Client: I have a minibinder for the transcriptional regulator MraZ from Spiroplasma.

Target: MLFGKFEHNLDDKSRLTIPSKLRNKLGELVYVTRSIDGLCLEIRTPENFKEWYNELKAQSALSSTTRTVVRTIFSNTDEIAIDGSGRIKLPTNLLEEVGISKTVQITGAGEWVEIWDKDKHQIYSIDAKSQLVEAAEKLGGVN

Starting binder: SRAERIRELAEETLPALKRYVGATGDPEVYRLYKKLFFLLARGESASVIRSALEEVAEWVRRNQ

The predicted pose of the binder on its target:
């Protein structure tokens, strides 16, 4: 499982050091996808990407919205090698799309890794928790 | 119906769980996310889904 929070800067060639704790489990080749909500980049092994795709495909039988999401994932996914120094070169267009400038928050999210602009990460972590608080309050109102 | 409201709430809660896991790396929230994800994907009953949502609510109470 991929866990932990790490902070690194991009270098001048848009390369990001992958922490060794995560790299040992990711291997030499990863898929990098822009997240569905457009807030971050997601890094998966080819195996985990296949499993995730199969899970989404099972849901897409239920919704045309999910089918559109699956199509978007493939168009925003790049296959990237982790080099001998443990770095990946992130495509400039993906960095711009999720608003990453220099300082990167790297978060292990169980089966995937997330790459965030550090400042945006702080803002959206607060938002995500408040949405969970709201869901808990709504549950109390369901009889 | 009550069952429809529970499913709607679960569908709203799932992306918030995923976002929180991705933002924080919290392994307990990861477990909650995966559980809810599989229950919805399998089409489980509203009562089973409600039980998973109650686990999320318990986590919220502990972490406020």
């Amino acid at each position: 499982m991929l866990f932990g929070k790490f902070e690194h800067n991009l270098d001048d060639k848009s390369r990001l050091t992958i922490p060794s704790k995560l790299r040992n489990k990711l291997g030499e080749l990863v898929y990098v996808t822009r997240s569905i909500d457009g807030l971050c980049l997601e890094i998966r092994t080819p195996e985990n990407f296949k499993e995730w795709y199969n899970e989404l495909k099972a849901q897409s039988a239920l919704s045309s919205t999910t089918r559109t999401v699956v199509r978007t994932i493939f168009s925003n996914t790049d296959e990237i090698a982790i080099d001998g120094s443990g770095r990946i070169k992130l495509p400039t267009n993906l960095l711009e799309e999720v608003g990453i400038s220099k300082t990167v928050q790297i978060t292990g999210a169980g089966e995937w890794v997330e790459i965030w602009d550090k400042d945006k990460h702080q803002i959206y972590s607060i938002d995500a928790k408040s949405q969970l608080v709201e869901a808990a309050e709504k549950l109390g109102g369901v009889n | 119906s009550r069952a429809e409201r529970i499913r709607e709430l679960a569908e709203e809660t799932l992306p918030a769980l995923k976002r929180y896991v991705g933002a924080t790396g919290d392994p307990e929230v990861y477990r909650l996310y995966k559980k809810l994800f599989f229950l919805l994907a399998r089409g489980e009953s509203a009562s089973v889904i409600r039980s998973a949502l109650e686990e999320v609510a318990e986590w919220v109470r502990r972490n406020q």

How does it sit?

Consultant: Every structure and binding outcome here is computed rather than measured. The binder has three helices. The first and third lie along the target's helical stretch around L132, A135 and L139, while the second reaches target F3, E55 and E111. Binder K18 and R19, on the first helix, form salt bridges with target E42 and D37 respectively.

Client: Estimate whether R19V/Y30F in the binder improves, impairs or maintains binding.

Consultant: It likely impairs it. V19 gains nonpolar contacts but cannot keep the salt bridge to target D37, and F30 lacks the hydroxyl that bonded to target E111. Either loss could matter. The start remains the running best.

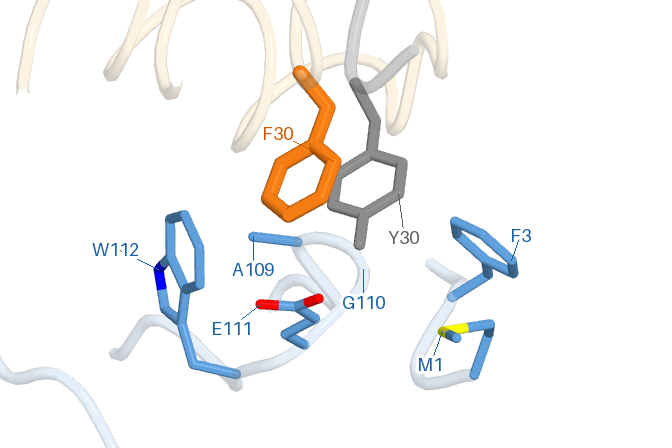
Y30F near target F3, E111 and W112, with the old side chain gray, the new one orange and target residues blue. These views use one predicted model apiece and draw its polar contacts as dashes; only those that persist from model to model count as bonds in the text.

Client: How does G25W/F37R change affinity?

Consultant: It probably lowers it greatly, and no reliable pose emerges. Loop residue G25 grazes target T107 and G108, perhaps leaving no room for tryptophan, while arginine puts a charge where F37 rested against target E55.

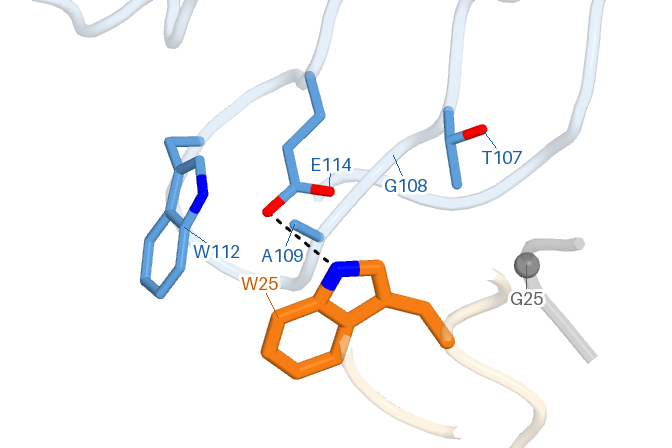
G25W near target T107, G108 and W112.

Client: What's the effect of V21A/G22S?

Consultant: Positive, by prediction, making this the running best. A21 gives up valine's contact with target A109, and the pose shifts. Where glycine hardly reached the target, S22 hydrogen-bonds to E114, touches W116 and makes a backbone bond with H121. Binder K18 now pairs with target D37 and E114. Shrinking one side chain may let its neighbor settle in.

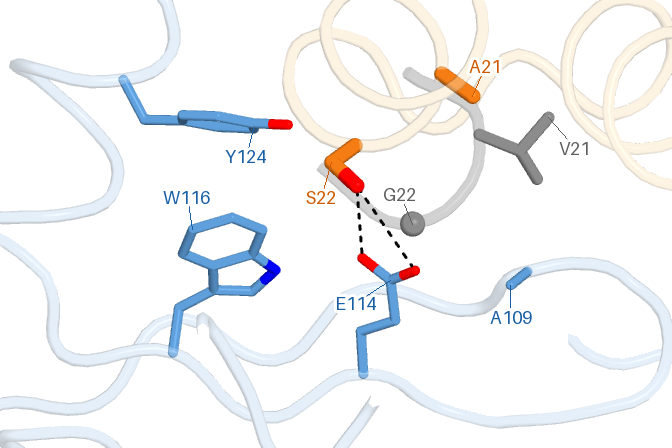
V21A/G22S near target A109, E114 and W116.

Client: Does F37Y/F38A improve, impair or maintain binding?

Consultant: It likely maintains it, so the running best stands. The second-helix phenylalanines covered target I36, W52 and L56; neither replacement holds a steady contact, and the pose moves. The contacts don't explain why this costs so little.

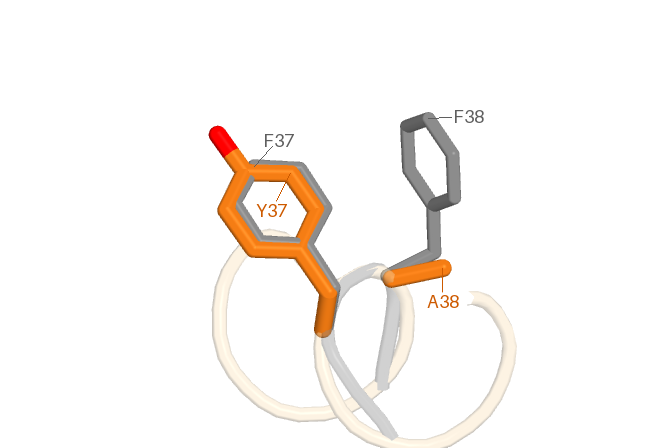
F37Y/F38A, with the old binder laid onto the new pose and no target residue close enough to draw.

Client: How does Y20W/K34F change affinity?

Consultant: It probably lowers it. W20 meets the same target residues as tyrosine: A128, K129 and L132. F34 trades salt bridges with target E55 and E111 for nonpolar contacts, perhaps a poor exchange beside those acids.

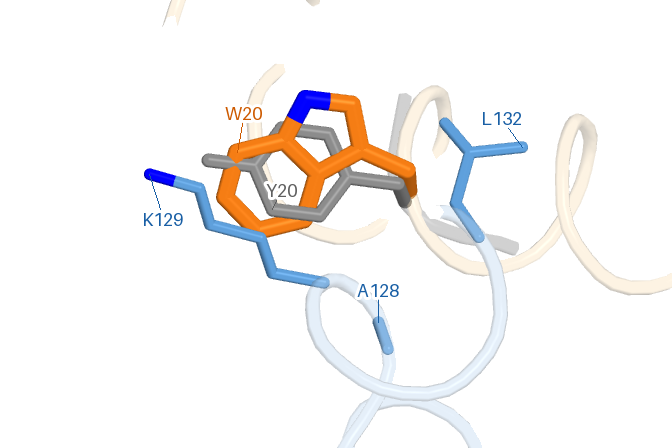
Y20W beside target A128, K129 and L132.

Client: What's the effect of Y20L/S22G?

Consultant: The prediction is negative. Leucine no longer reaches target L132, glycine loses serine's bond to target E114, and binder K18's salt bridges disappear too.

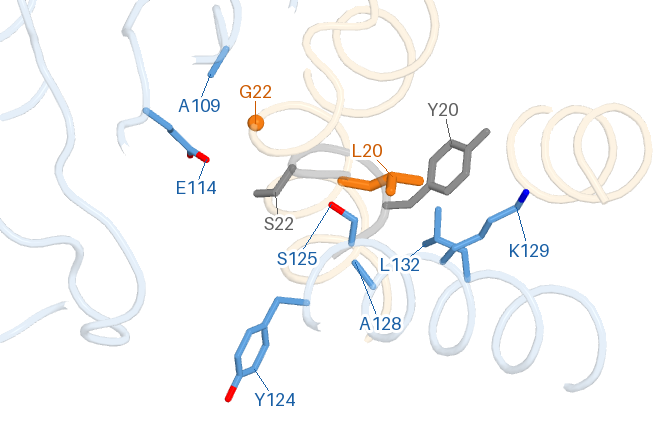
Y20L/S22G near target E114, A128 and L132.

Client: Estimate what T13V/Y30F does to binding.

Consultant: It likely improves it, and becomes the running best. V13 offers target A135 a methyl in place of a hydroxyl, which plausibly suits alanine. F30 keeps tyrosine's contacts with target A109, W112 and E114, minus the hydrogen bond to E114. Y30F also appeared in a losing design, but with a different partner and pose.

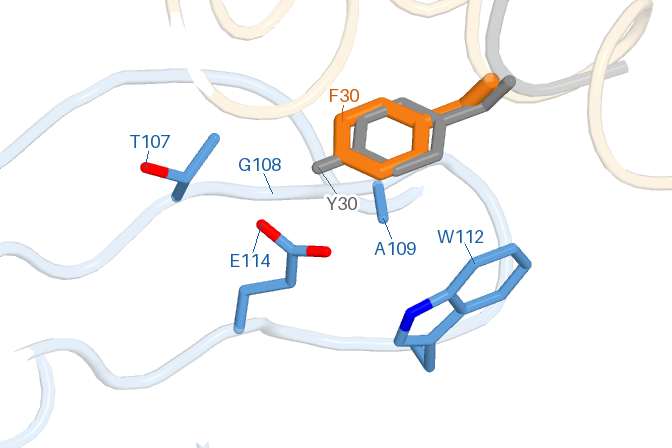
Y30F against target A109, W112 and E114.

Client: How does R5V/F30A change affinity?

Consultant: It probably lowers it sharply. V5 still touches target V142, as arginine did, but A30 keeps only target A109, losing W112 and E114. The missing ring is the likelier cause.

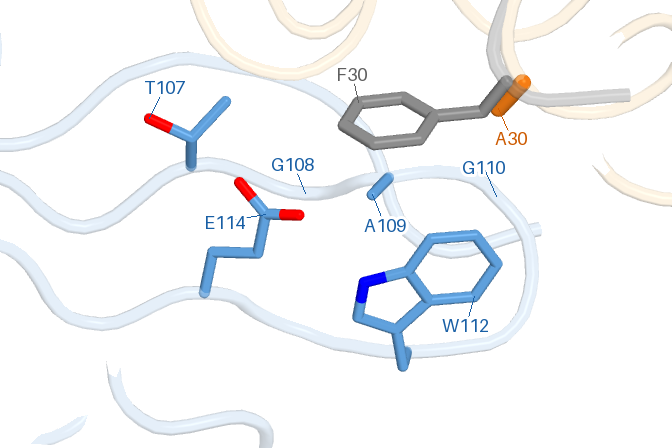
F30A near target A109, W112 and E114.

Client: What's the effect of Y20F/F30Y?

Consultant: Negative, as modelled. Both rings keep their neighbors, and Y30 even regains its bond to target E114. The contacts don't explain the drop, though an added hydrogen bond evidently guarantees nothing.

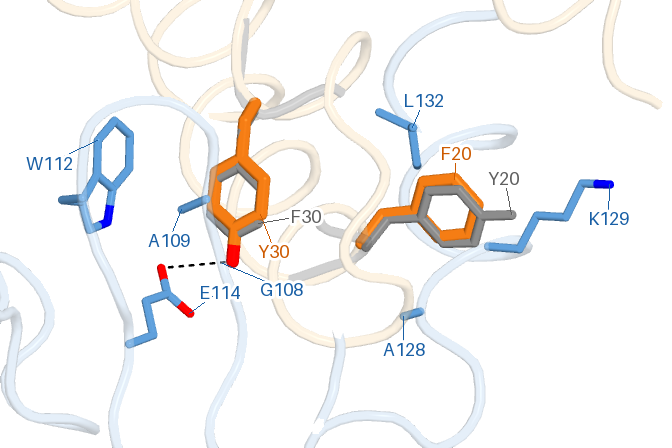
Y20F/F30Y near target W112, E114, K129 and L132.

Client: Does F30T/A41L improve, impair or maintain binding?

Consultant: It likely impairs it severely. T30 retains only target W112 from the ring's contacts. On the same helix, L41 meets target T65 and T66 instead of Q59 and L62, so its bulk may also disturb the fit.

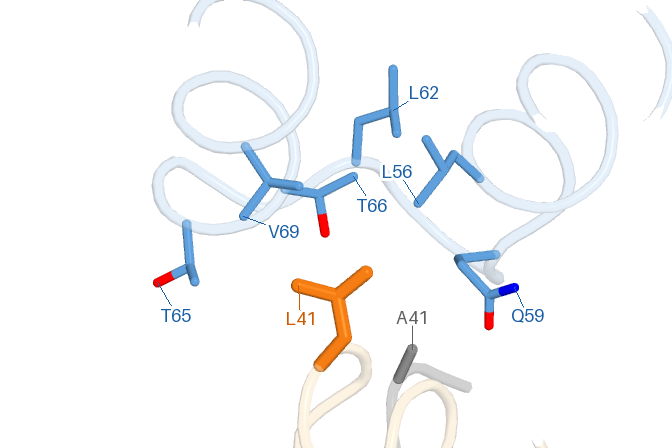
A41L among target Q59, L62, T65 and T66.

Client: How does R5Q/K18Q change affinity?

Consultant: It probably lowers it a great deal. Q5 stays against target V142. Q18 swaps salt bridges with target D37 and E114 for neutral hydrogen bonds to E42 and E114, suggesting that this acidic patch prefers a positive charge.

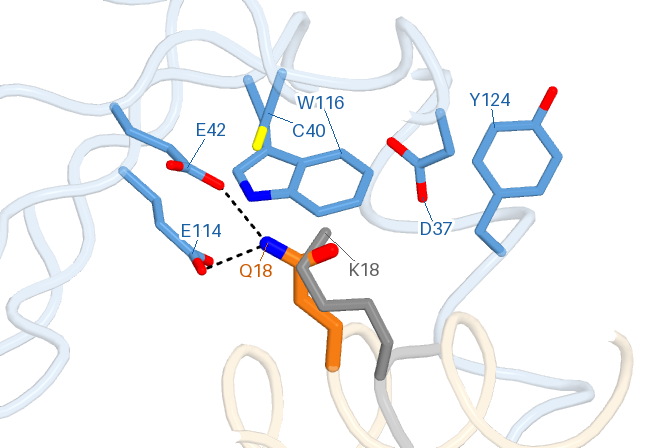
K18Q near target D37, E42 and E114.

Client: What's the effect of E12H/F30A?

Consultant: Strongly negative, by prediction. On the first helix, H12 loses glutamate's salt bridge to target K138, and A30 again leaves target W112 and E114. Every design with a small residue at 30 fares badly, though each carries another replacement.

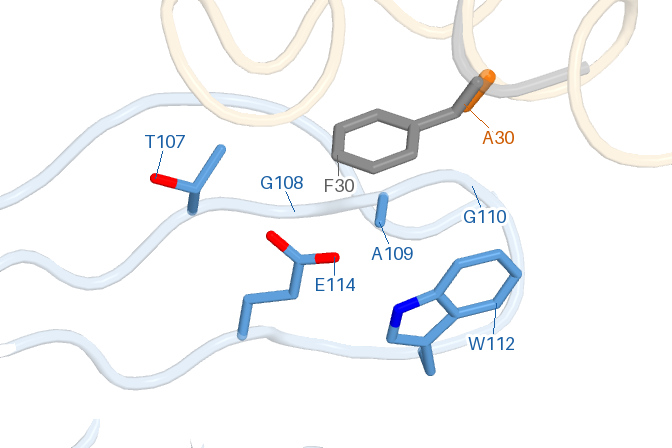
F30A beside target A109, W112 and E114.

Client: Estimate what R19Q/A23I does to binding.

Consultant: It likely impairs it badly. Q19 loses arginine's contacts with target Y124 and Q131. I23 reaches target W116, H121 and Y124, but binder K18 and S22 lose their bonds to target E114. The larger side chain may pry that network apart.

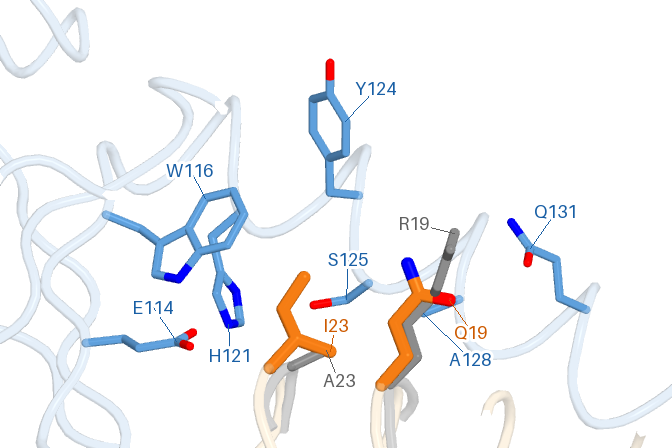
R19Q/A23I near target W116, H121, Y124 and Q131, with the old binder laid onto the new pose.

Client: How does A23E/R42N change affinity?

Consultant: It probably lowers it steeply. A23 rested against target S125, its backbone bonded to target K5; E23 only brushes them. On the second helix, N42 gives up the salt bridge to target E55 and the backbone bond to Q59.

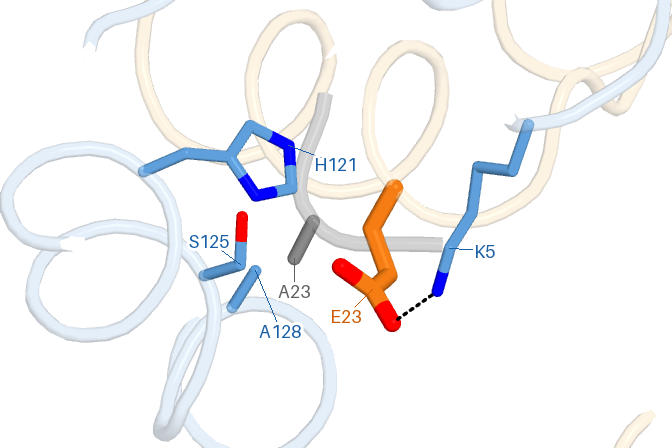
A23E near target K5, H121 and S125.

Client: What's the effect of R19M/R50Y?

Consultant: The computed effect is negative. M19 stays against target Y124 and A128 but loses the hydrogen bond to Q131. On the third helix, Y50 keeps target L139 but loses the bond to V142's backbone. Nonpolar contact alone seems insufficient in at least one spot.

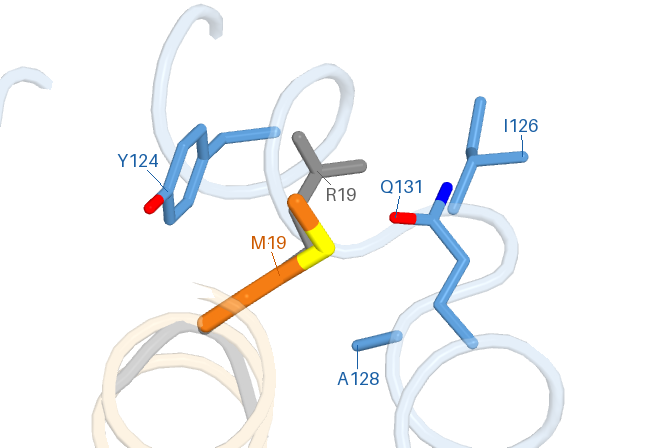
R19M near target Y124, A128 and Q131.

Client: Does T24S/R42S improve, impair or maintain binding?

Consultant: It likely improves it, giving a new running best. Position 24 only skims target K5 either way, and S42 gives up arginine's bonds to target E55 and Q59. The contacts don't account for the gain, but they hint that A23E was the costlier half of A23E/R42N.

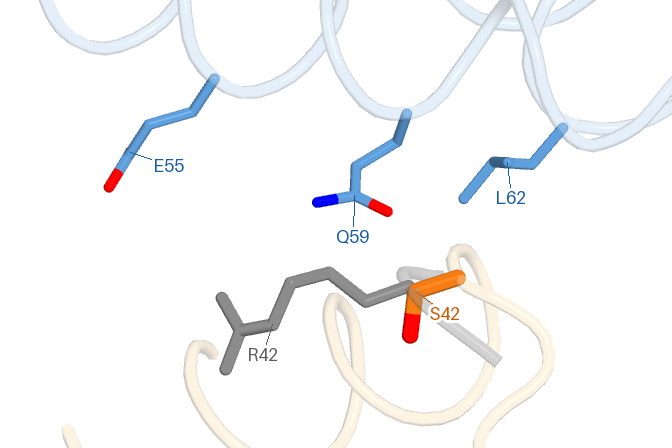
R42S near target E55, Q59 and L62.

Client: How does R19F/G25H change affinity?

Consultant: It probably lowers it heavily. F19 spreads over target W116, H121 and Y124, but cannot make arginine's hydrogen bonds to Q131 and the backbone of Y124 and I126. H25 reaches target F3, adding bulk to a loop that may have little space.

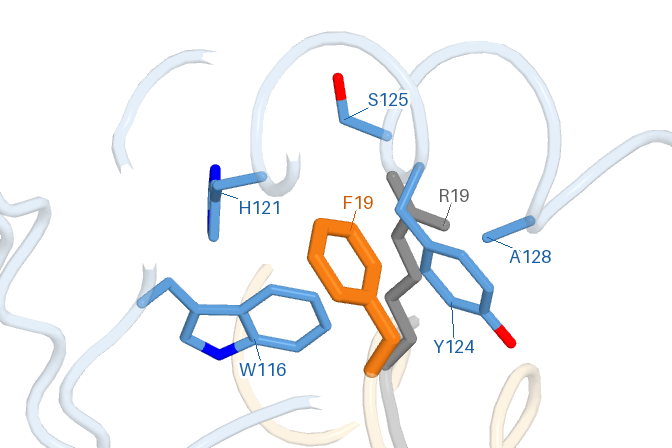
R19F near target W116, H121 and Y124, with the old binder laid onto the new pose.

Client: What's the effect of Y20E/S22K?

Consultant: Predicted to be strongly negative. E20 bonds to the backbone of target K129 but loses A128. K22 pairs with target E114, while serine's contacts with W116 and H121 vanish, along with binder K18's salt bridges. The lysines may compete for the same acid.

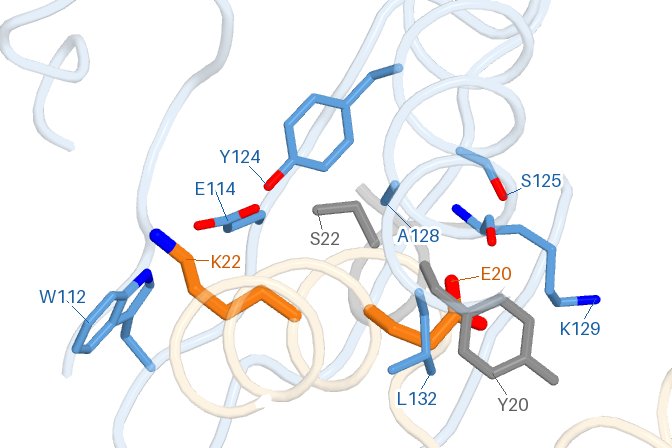
Y20E/S22K near target E114, A128, K129 and L132.

Client: Which design comes out best overall?

Consultant: The one carrying T13V/V21A/G22S/T24S/Y30F/R42S. Its predicted binding is far better than the start's, and its modelled interface is confident.

Final binder: SRAERIRELAEEVLPALKRYASASGDPEVFRLYKKLFFLLASGESASVIRSALEEVAEWVRRNQ

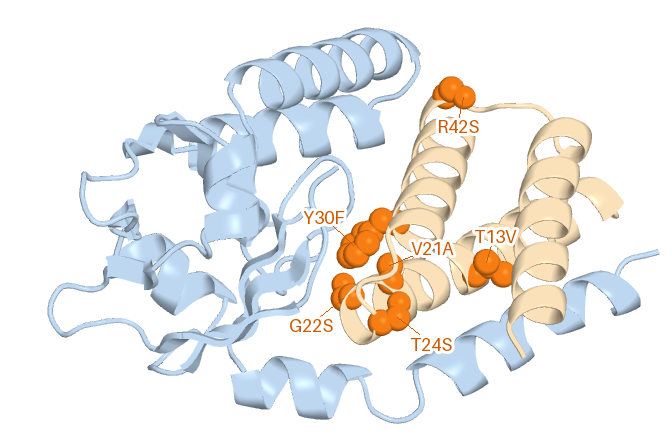
The final complex, with the target pale blue, the binder pale orange and side chains that differ from the start as orange spheres.

Client: What does this target want from a binder?

Consultant: Replacements came in pairs, so individual credit is inferred. The predictions favor nonpolar contact along target L132, A135 and L139, from binder L9, V13, L17, L53 and V60, with Y20's ring alongside and E12 paired with target K138. They favor a positive K18 and a small, polar S22 at the acidic patch around target E114, and R19 hydrogen-bonding around target Y124 and Q131. Position 30 appears to need a ring against target A109 and W112, preferably phenylalanine, and 34 a positive charge for target E55 and E111.

Positions 21, 23 and 25 seem best kept small, while the rings at 37 and 38 and the arginine at 42 look dispensable. The predictions argue against shrinking 30, removing the charge at 18 or 19, and adding bulk or charge at 22 or 23, even where that creates new contacts.